User: The target is riboflavin kinase.

Target sequence: MSSLPHYAKGEVIKGFGRGSKELGIPTANYPEDVVNNLPENFAKGIYCGFASVDNGAVHKMVISIGWNPTYGNTTKSMETHIMNMNEGDFYGKELKIVILNYIRDEVKFTTIEALIETIHSDIKYADEELNKPEYEKYRSDNFFKA

Starting binder: MREFTAEEARALFARVGRPYRGRWGGQEYYFVRLETDLSEAELRELVRALREEAGVSAYLFKEGDVWFLLLDEEDLARAAAVVERFLEQ

Modelled complex:
């Protein structure tokens, strides 16, 4: 069974940097209780959808779903990159997301350049995919409204 | 050129800027929000020197008005020697 769309919200743990079109490094992590609401069969990988911080403007996002190293491979982690976001740290703010589409499996790279290029490709793919009309109803979803 | 321990390298990078750890697709990185007076040209020369002198793959990018340097955490010790020399110029 498909686990998509998947809606999540919660207070954000401090991440790395700000999102940018040049890099796309994740800037927001969810705490364990948000991650534990993922269905057990939710596949690891890179996904895309929409995000809003503190009920602000809705942005495209790319999200990495993976394993939490503290718990081995028994729980998943969620790391979100919000596209075209002007604000800095999201620490302590509420992040709402809807995960809409699968992009790819996790892949281990031998060089940092190869990894960075793949992250940029993920962002480009998500940006183009989320322009499709079938996703517009999620951008205006009442979930993102206060 | 002196040898760095991992702790010494992290301390050096904490002087260069504000370091962070990132993770994407199950893979972890180390990156630094740079807080130096180095110009863009000097930063690009640093990246070239990291590759040529230490065999370190590093990625330089700009977000807003801030530069970031991204590299593998396993490379920090080798990178530190180059970075230290560059900052002392």
């Amino acid at each position: 069974m498909s686990s998509l769309p998947h809606y999540a919200k919660g207070e954000v743990i401090k991440g790395f940097g700000r999102g940018s079109k040049e890099l796309g490094i994740p800037t927001a992590n969810y705490p364990e209780d948000v991650v534990n609401n993922l269905p057990e069969n939710f596949a690891k990988g890179i996904y895309c959808g929409f995000a809003s911080v503190d009920n602000g403007a809705v942005h495209k996002m790319v999200i990495s779903i993976g394993w939490n190293p503290t718990y081995g491979n028994t729980t998943k982690s969620m790391e979100t990159h919000i596209m075209n976001m002007n604000e800095g740290d999201f620490y302590g703010k509420e992040l709402k997301i809807v995960i809409l589409n699968y992009i790819r499996d996790e892949v281990k790279f031998t060089t940092i350049e190869a990894l960075i290029e793949t992250i940029h490709s993920d962002i480009k793919y998500a940006d183009e995919e989320l322009n499709k009309p079938e996703y517009e109803k999620y951008r205006s979803d009442n979930f993102f409204k206060a | 050129m002196r040898e760095f321990t991992a702790e010494e390298a992290r301390a050096l990078f904490a002087r260069v800027g504000r370091p962070y750890r990132g993770r994407w697709g199950g893979q972890e990185y180390y990156f630094v929000r740079l807080e130096t007076d180095l110009s863009e040209a000097e930063l690009r020369e640093l990246v070239r020197a990291l590759r040529e002198e230490a065999g370190v793959s590093a990625y330089l990018f700009k977000e807003g008005d801030v530069w970031f340097l991204l590299l593998d955490e396993e490379d920090l010790a080798r990178a530190a020697a180059v970075v230290e020399r560059f900052l002392e110029q």

All structures and binding changes here are predictions, not measurements.

Rate Tyr20Leu in the binder: helps, hurts, or neutral?

Model: About neutral, as predicted. Tyr20 only grazes the target's Gly15, so there may be little to lose, though the variant's placement is uncertain. The starting binder remains the template, the design each new variant builds on.

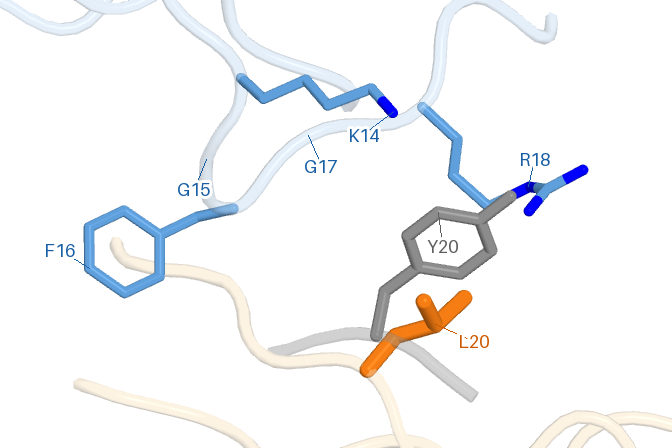
Tyr20Leu near target Gly15 and Phe16, with the old side chain gray, the new one orange and target residues blue. The close-ups each come from a single predicted structure, whose polar contacts are dashed; a bond that most other predictions lack is treated as absent in the text.

User: Do Arg21Leu, Arg23Val and Ser57Phe reduce affinity?

Model: Yes, predicted affinity falls. Arg21 rests on target Phe16, Arg23 hydrogen-bonds to target Ser77 and the Trp67 backbone, and Ser57 bonds to target Glu113. Nonpolar side chains cannot make those bonds, a possible cause, but no reliable pose emerges.

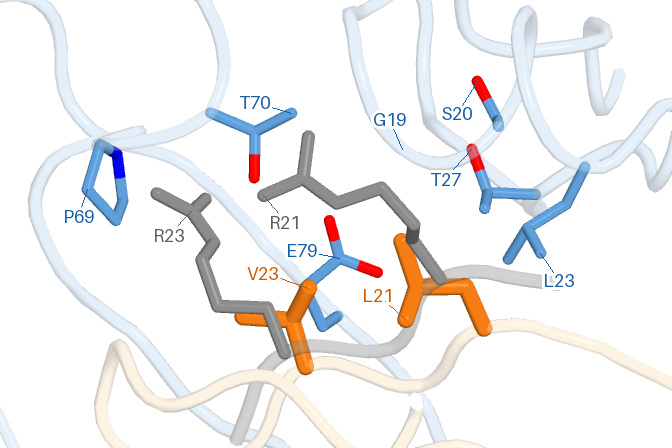
Arg23Val and Arg21Leu with target Thr27, Pro69 and Glu79.

User: Would Leu70Thr bind any differently from the template?

Model: Yes, more weakly in the prediction. Leu70, on the binder's fourth strand, lies against the target's helical Ile112 and Ile116. Threonine's hydroxyl may suit that greasy patch poorly, though its position is unresolved.

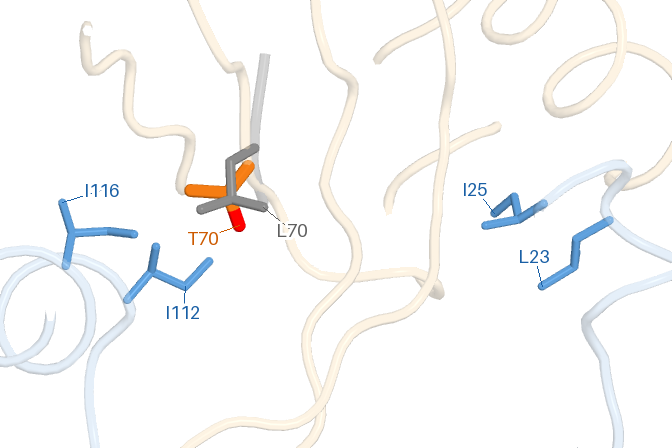
Leu70Thr with target Ile112 and Ile116.

User: Which direction does affinity move with Gln27Glu?

Model: Downward, by prediction. Gln27 touches target Lys108, Phe109 and Leu115 and hydrogen-bonds to the Phe109 backbone. Glutamate has a similar shape but is charged and cannot donate a hydrogen bond. That may matter, though no dependable pose confirms it.

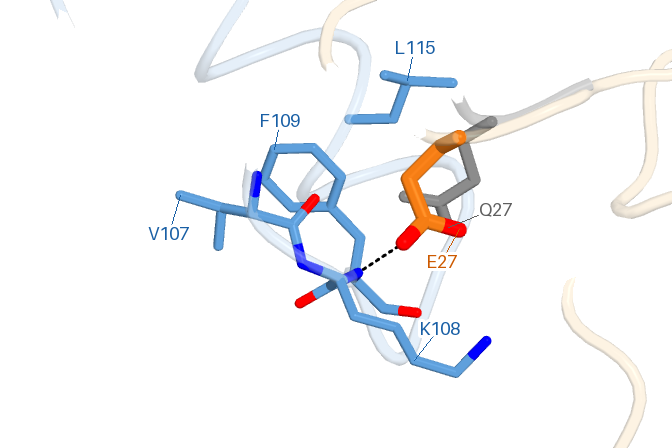
Gln27Glu with target Lys108, Phe109 and Leu115.

User: Rate Tyr20Trp, Ser57Thr and Lys62Thr: help, hurt, or neutral?

Model: They are predicted to hurt. Tyr20 is peripheral, Lys62 has no lasting target contact, and threonine keeps the hydroxyl Ser57 offers target Glu113. With the variant's placement unclear, the contacts don't explain the loss.

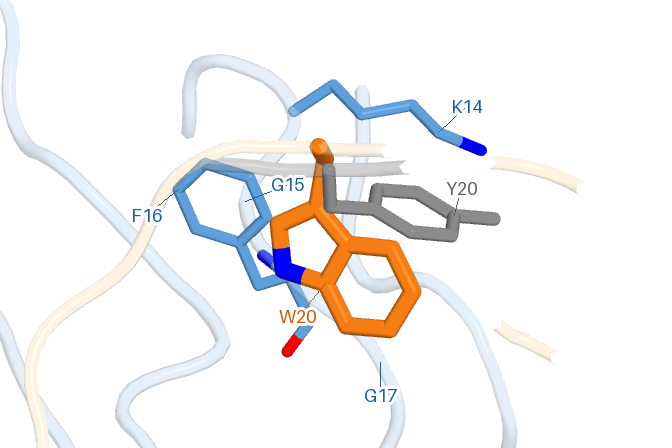
Tyr20Trp overlaid on the template's pose, near target Gly15 and Phe16.

User: Do Gly26Arg and Phe61Leu reduce affinity?

Model: Yes, computed affinity drops. Gly26 sits in a loop skimming target Ser64 and Glu106, while Phe61 leans on target Leu23. Arginine might strain the loop, or leucine fit less well; the model is too uncertain to say.

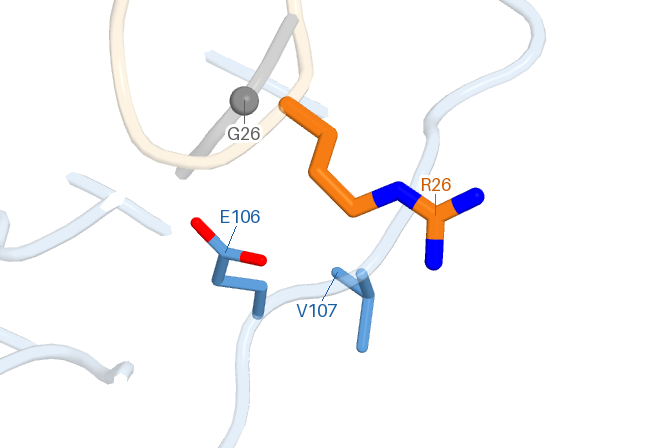
Gly26Arg near target Glu106 and Val107.

User: Would Tyr29Gly, Ser57Tyr and Tyr59Asp change binding?

Model: Yes, it is expected to weaken, and no clear pose appears. Tyr29 covers target Ile25 and Leu115, and Tyr59 covers target Leu23 and Ile116. Removing both rings and putting a charge by that nonpolar surface is plausibly costly, as is replacing Ser57 beside target Glu113.

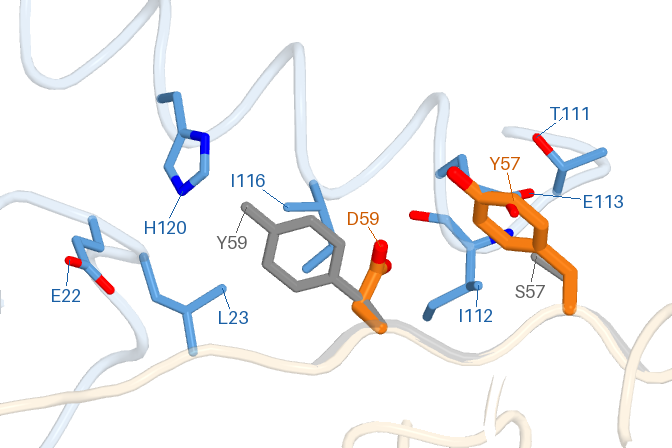
Tyr59Asp and Ser57Tyr overlaid on the template's pose, near target Leu23, Glu113 and Ile116.

User: Which way does affinity go with Gly22Ala, Tyr29Asn and Leu70Met?

Model: Downward, in the model. Gly22 merely brushes target Phe16, whereas Tyr29 and Leu70 meet the target's nonpolar patch. Small, polar asparagine seems a poor substitute for the ring, but the pose is doubtful and no change is isolated.

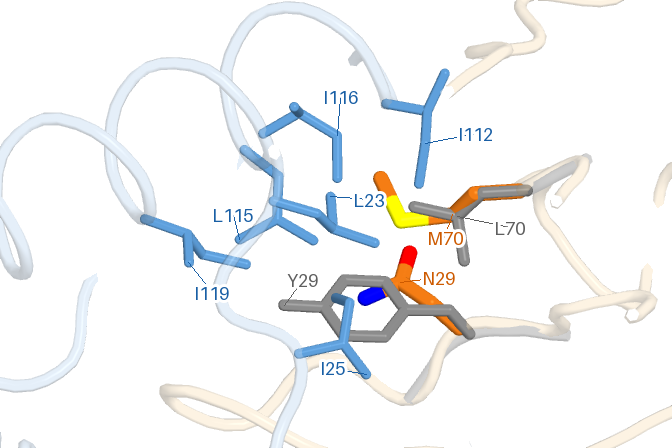
Leu70Met and Tyr29Asn overlaid on the template's pose, near target Ile25, Ile112 and Leu115.

User: Rate Phe31Leu with Ser57Arg: helps, hurts, or neutral?

Model: Hurts, by prediction. The pair gives up the ring against target Ile25 and the hydroxyl bonded to target Glu113. Arginine could in principle pair with that glutamate, but no trustworthy pose shows it doing so.

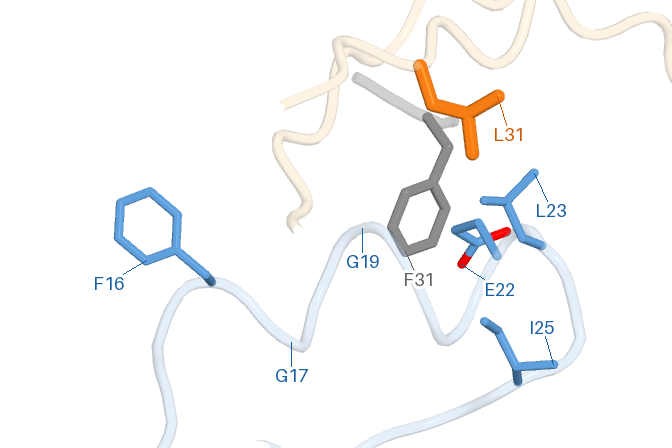
Phe31Leu with target Phe16, Leu23 and Ile25.

User: Do Tyr59Trp and Phe61Ala reduce affinity?

Model: Yes, modelled affinity declines. Both original rings, on the binder's third strand, touch target Leu23. Tryptophan may crowd it while alanine leaves a gap, although the new arrangement is unresolved.

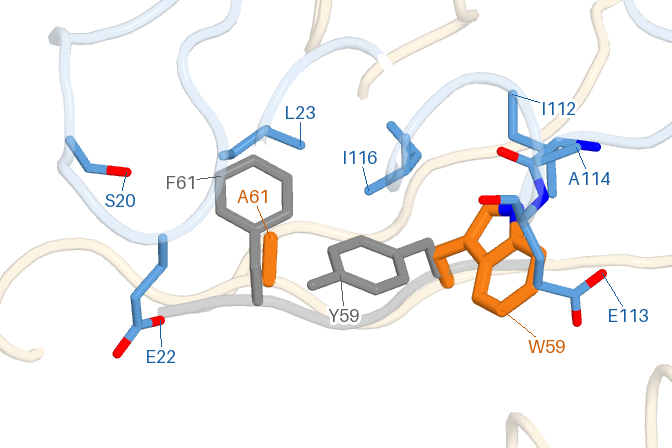
Tyr59Trp and Phe61Ala overlaid on the template's pose, near target Leu23 and Ile116.

User: Would Gln27Ser, Tyr29Trp and Ser57Tyr bind any differently?

Model: Yes, more weakly, as computed. Serine may not reach the target's Phe109 backbone as Gln27 does, and larger rings may crowd target Leu115 and Glu113. Lacking a firm pose, these remain guesses.

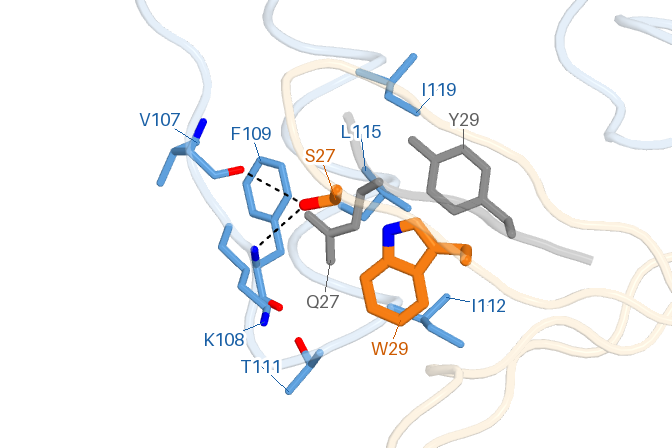
Tyr29Trp and Gln27Ser with target Phe109, Ile112 and Leu115.

User: Which direction does affinity move with Phe61His?

Model: Upward, by prediction. Histidine keeps the contact with target Leu23 and adds target Glu22, although the binder's Trp24 loses touch with target His81. A polar ring may suit this boundary between greasy and charged residues. His61 joins the template.

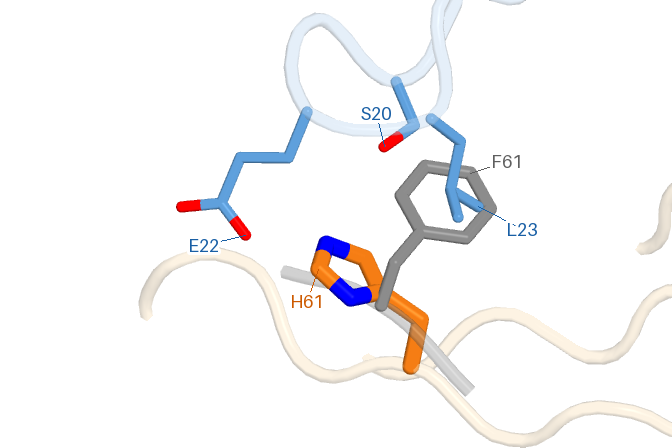
Phe61His with target Ser20, Glu22 and Leu23.

User: Rate Gly22Lys, Phe68Glu and Asp72Leu: help, hurt, or neutral?

Model: They help greatly in the prediction. Gly22 has no stable contact, but Lys22 lies along target Phe16 and Ile25 and hydrogen-bonds to the Arg18 and Pro26 backbone. Asp72 only skims target Ile112, whereas Leu72 settles against Thr110, Thr111 and Ile112. Position 68 stays marginal, shifting from target Arg18 toward Ser20 and Leu23.

Lysine's reach to the backbone and leucine's nonpolar packing probably contribute, but the credit cannot be divided. All three enter the template.

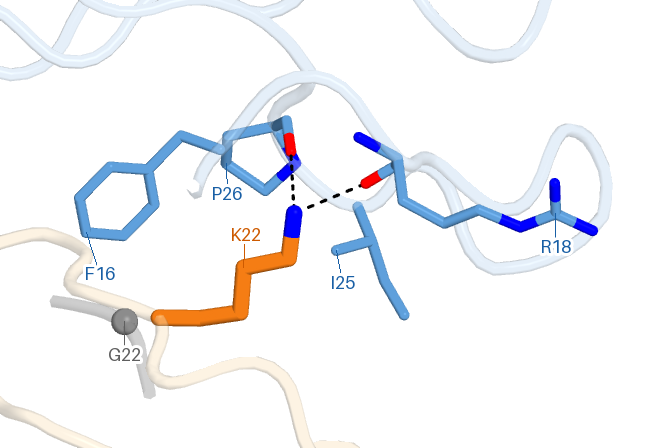
Gly22Lys with target Phe16, Arg18, Ile25 and Pro26.

User: Do Lys22Leu, Tyr59Lys and Leu72Arg reduce affinity?

Model: Yes, predicted affinity falls sharply, leaving no convincing pose. Leucine lacks the amine that lysine offers the target's backbone, while positions 59 and 72 bring charges to the greasy area around target Ile112. Any of these mismatches could contribute.

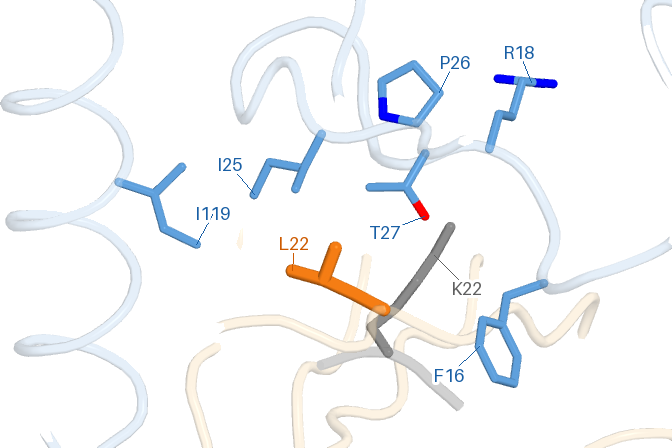
Lys22Leu with target Phe16, Arg18 and Pro26.

User: Would Tyr59Leu with Leu70Ala bind any differently?

Model: Yes, more strongly, as modelled. Leu59 retains tyrosine's contacts with target Leu23, Ile112 and Ile116 and adds Glu113. Ala70 keeps target Leu23 and Ile112 but releases Ile116. Elsewhere, the binder's Trp24 regains target His81, while its Arg23 and Glu63 lose hydrogen bonds.

Smaller side chains that stay nonpolar may let the sheet sit better against the target's helix. That would fit threonine's poor showing at 70, though neither change appears alone. Both go into the template.

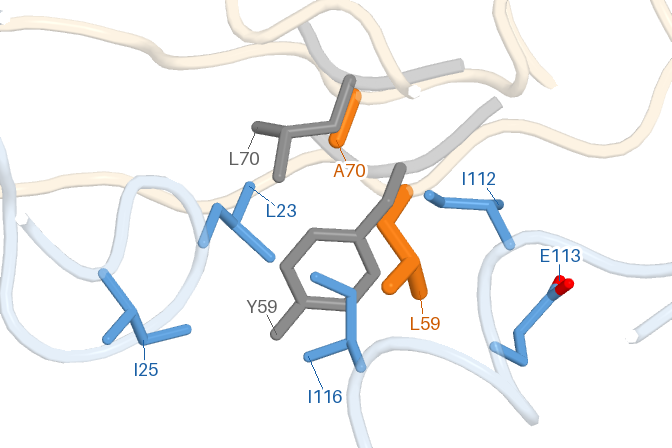
Tyr59Leu and Leu70Ala with target Leu23, Ile112 and Ile116.

User: Which way does affinity go with Gln27His, Tyr29Leu and Leu59Tyr?

Model: Downward, by prediction. His27 preserves glutamine's contacts and adds a bond to the target's Val107 backbone. However, Leu29 loses the bond Tyr29 now makes to the target's Leu23 backbone, along with packing on Ile116 and Ile119. Tyr59 gives up target Ile112 and Glu113, and the binder's Trp24 loses its bond to target Asp122. These losses seem to outweigh the gains, so the template stays.

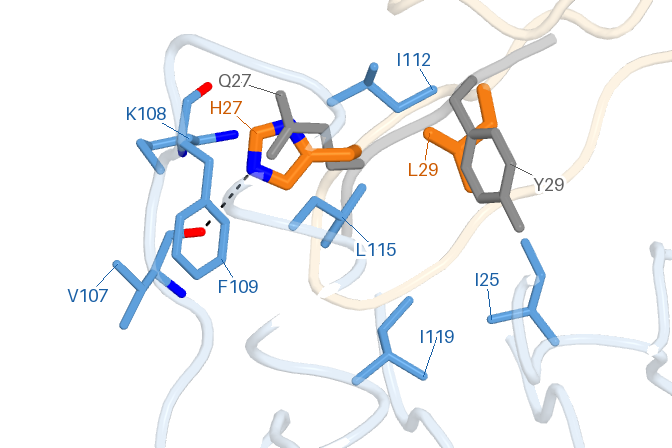
Tyr29Leu and Gln27His with target Val107, Phe109, Leu115 and Ile119.

User: Which design is best overall, and what does this target want?

Model: The best carries Gly22Lys, Tyr59Leu, Phe61His, Phe68Glu, Leu70Ala and Asp72Leu. It is predicted to bind far better than the start, with a confidently modelled interface.

Final binder: MREFTAEEARALFARVGRPYRKRWGGQEYYFVRLETDLSEAELRELVRALREEAGVSALLHKEGDVWELALLEEDLARAAAVVERFLEQ

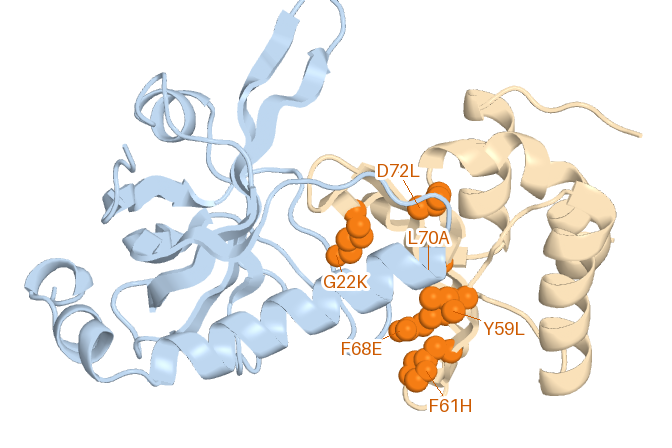
The final complex, with the target pale blue, the binder pale orange and the changed side chains as orange spheres.

The predictions favor a nonpolar sheet against target Leu23, Ile112, Leu115 and Ile116, supplied by the binder's Tyr29, Leu59, a small Ala70 and Leu72. Trp24, never varied, nestles among target Ile46, Val62 and Ile119 and bonds to Asp122.

Around that core they favor polar groups with partners: Lys22, Gln27 and Tyr29's hydroxyl bonding to the target's backbone, Arg23 by target Glu79, Ser57 by target Glu113, and His61 by target Glu22.

They disfavor glutamate at 27 and threonine at 70. On weaker evidence from combined changes, they also argue against charges at 59 or 72 and against replacing Lys22, Tyr29 or Ser57.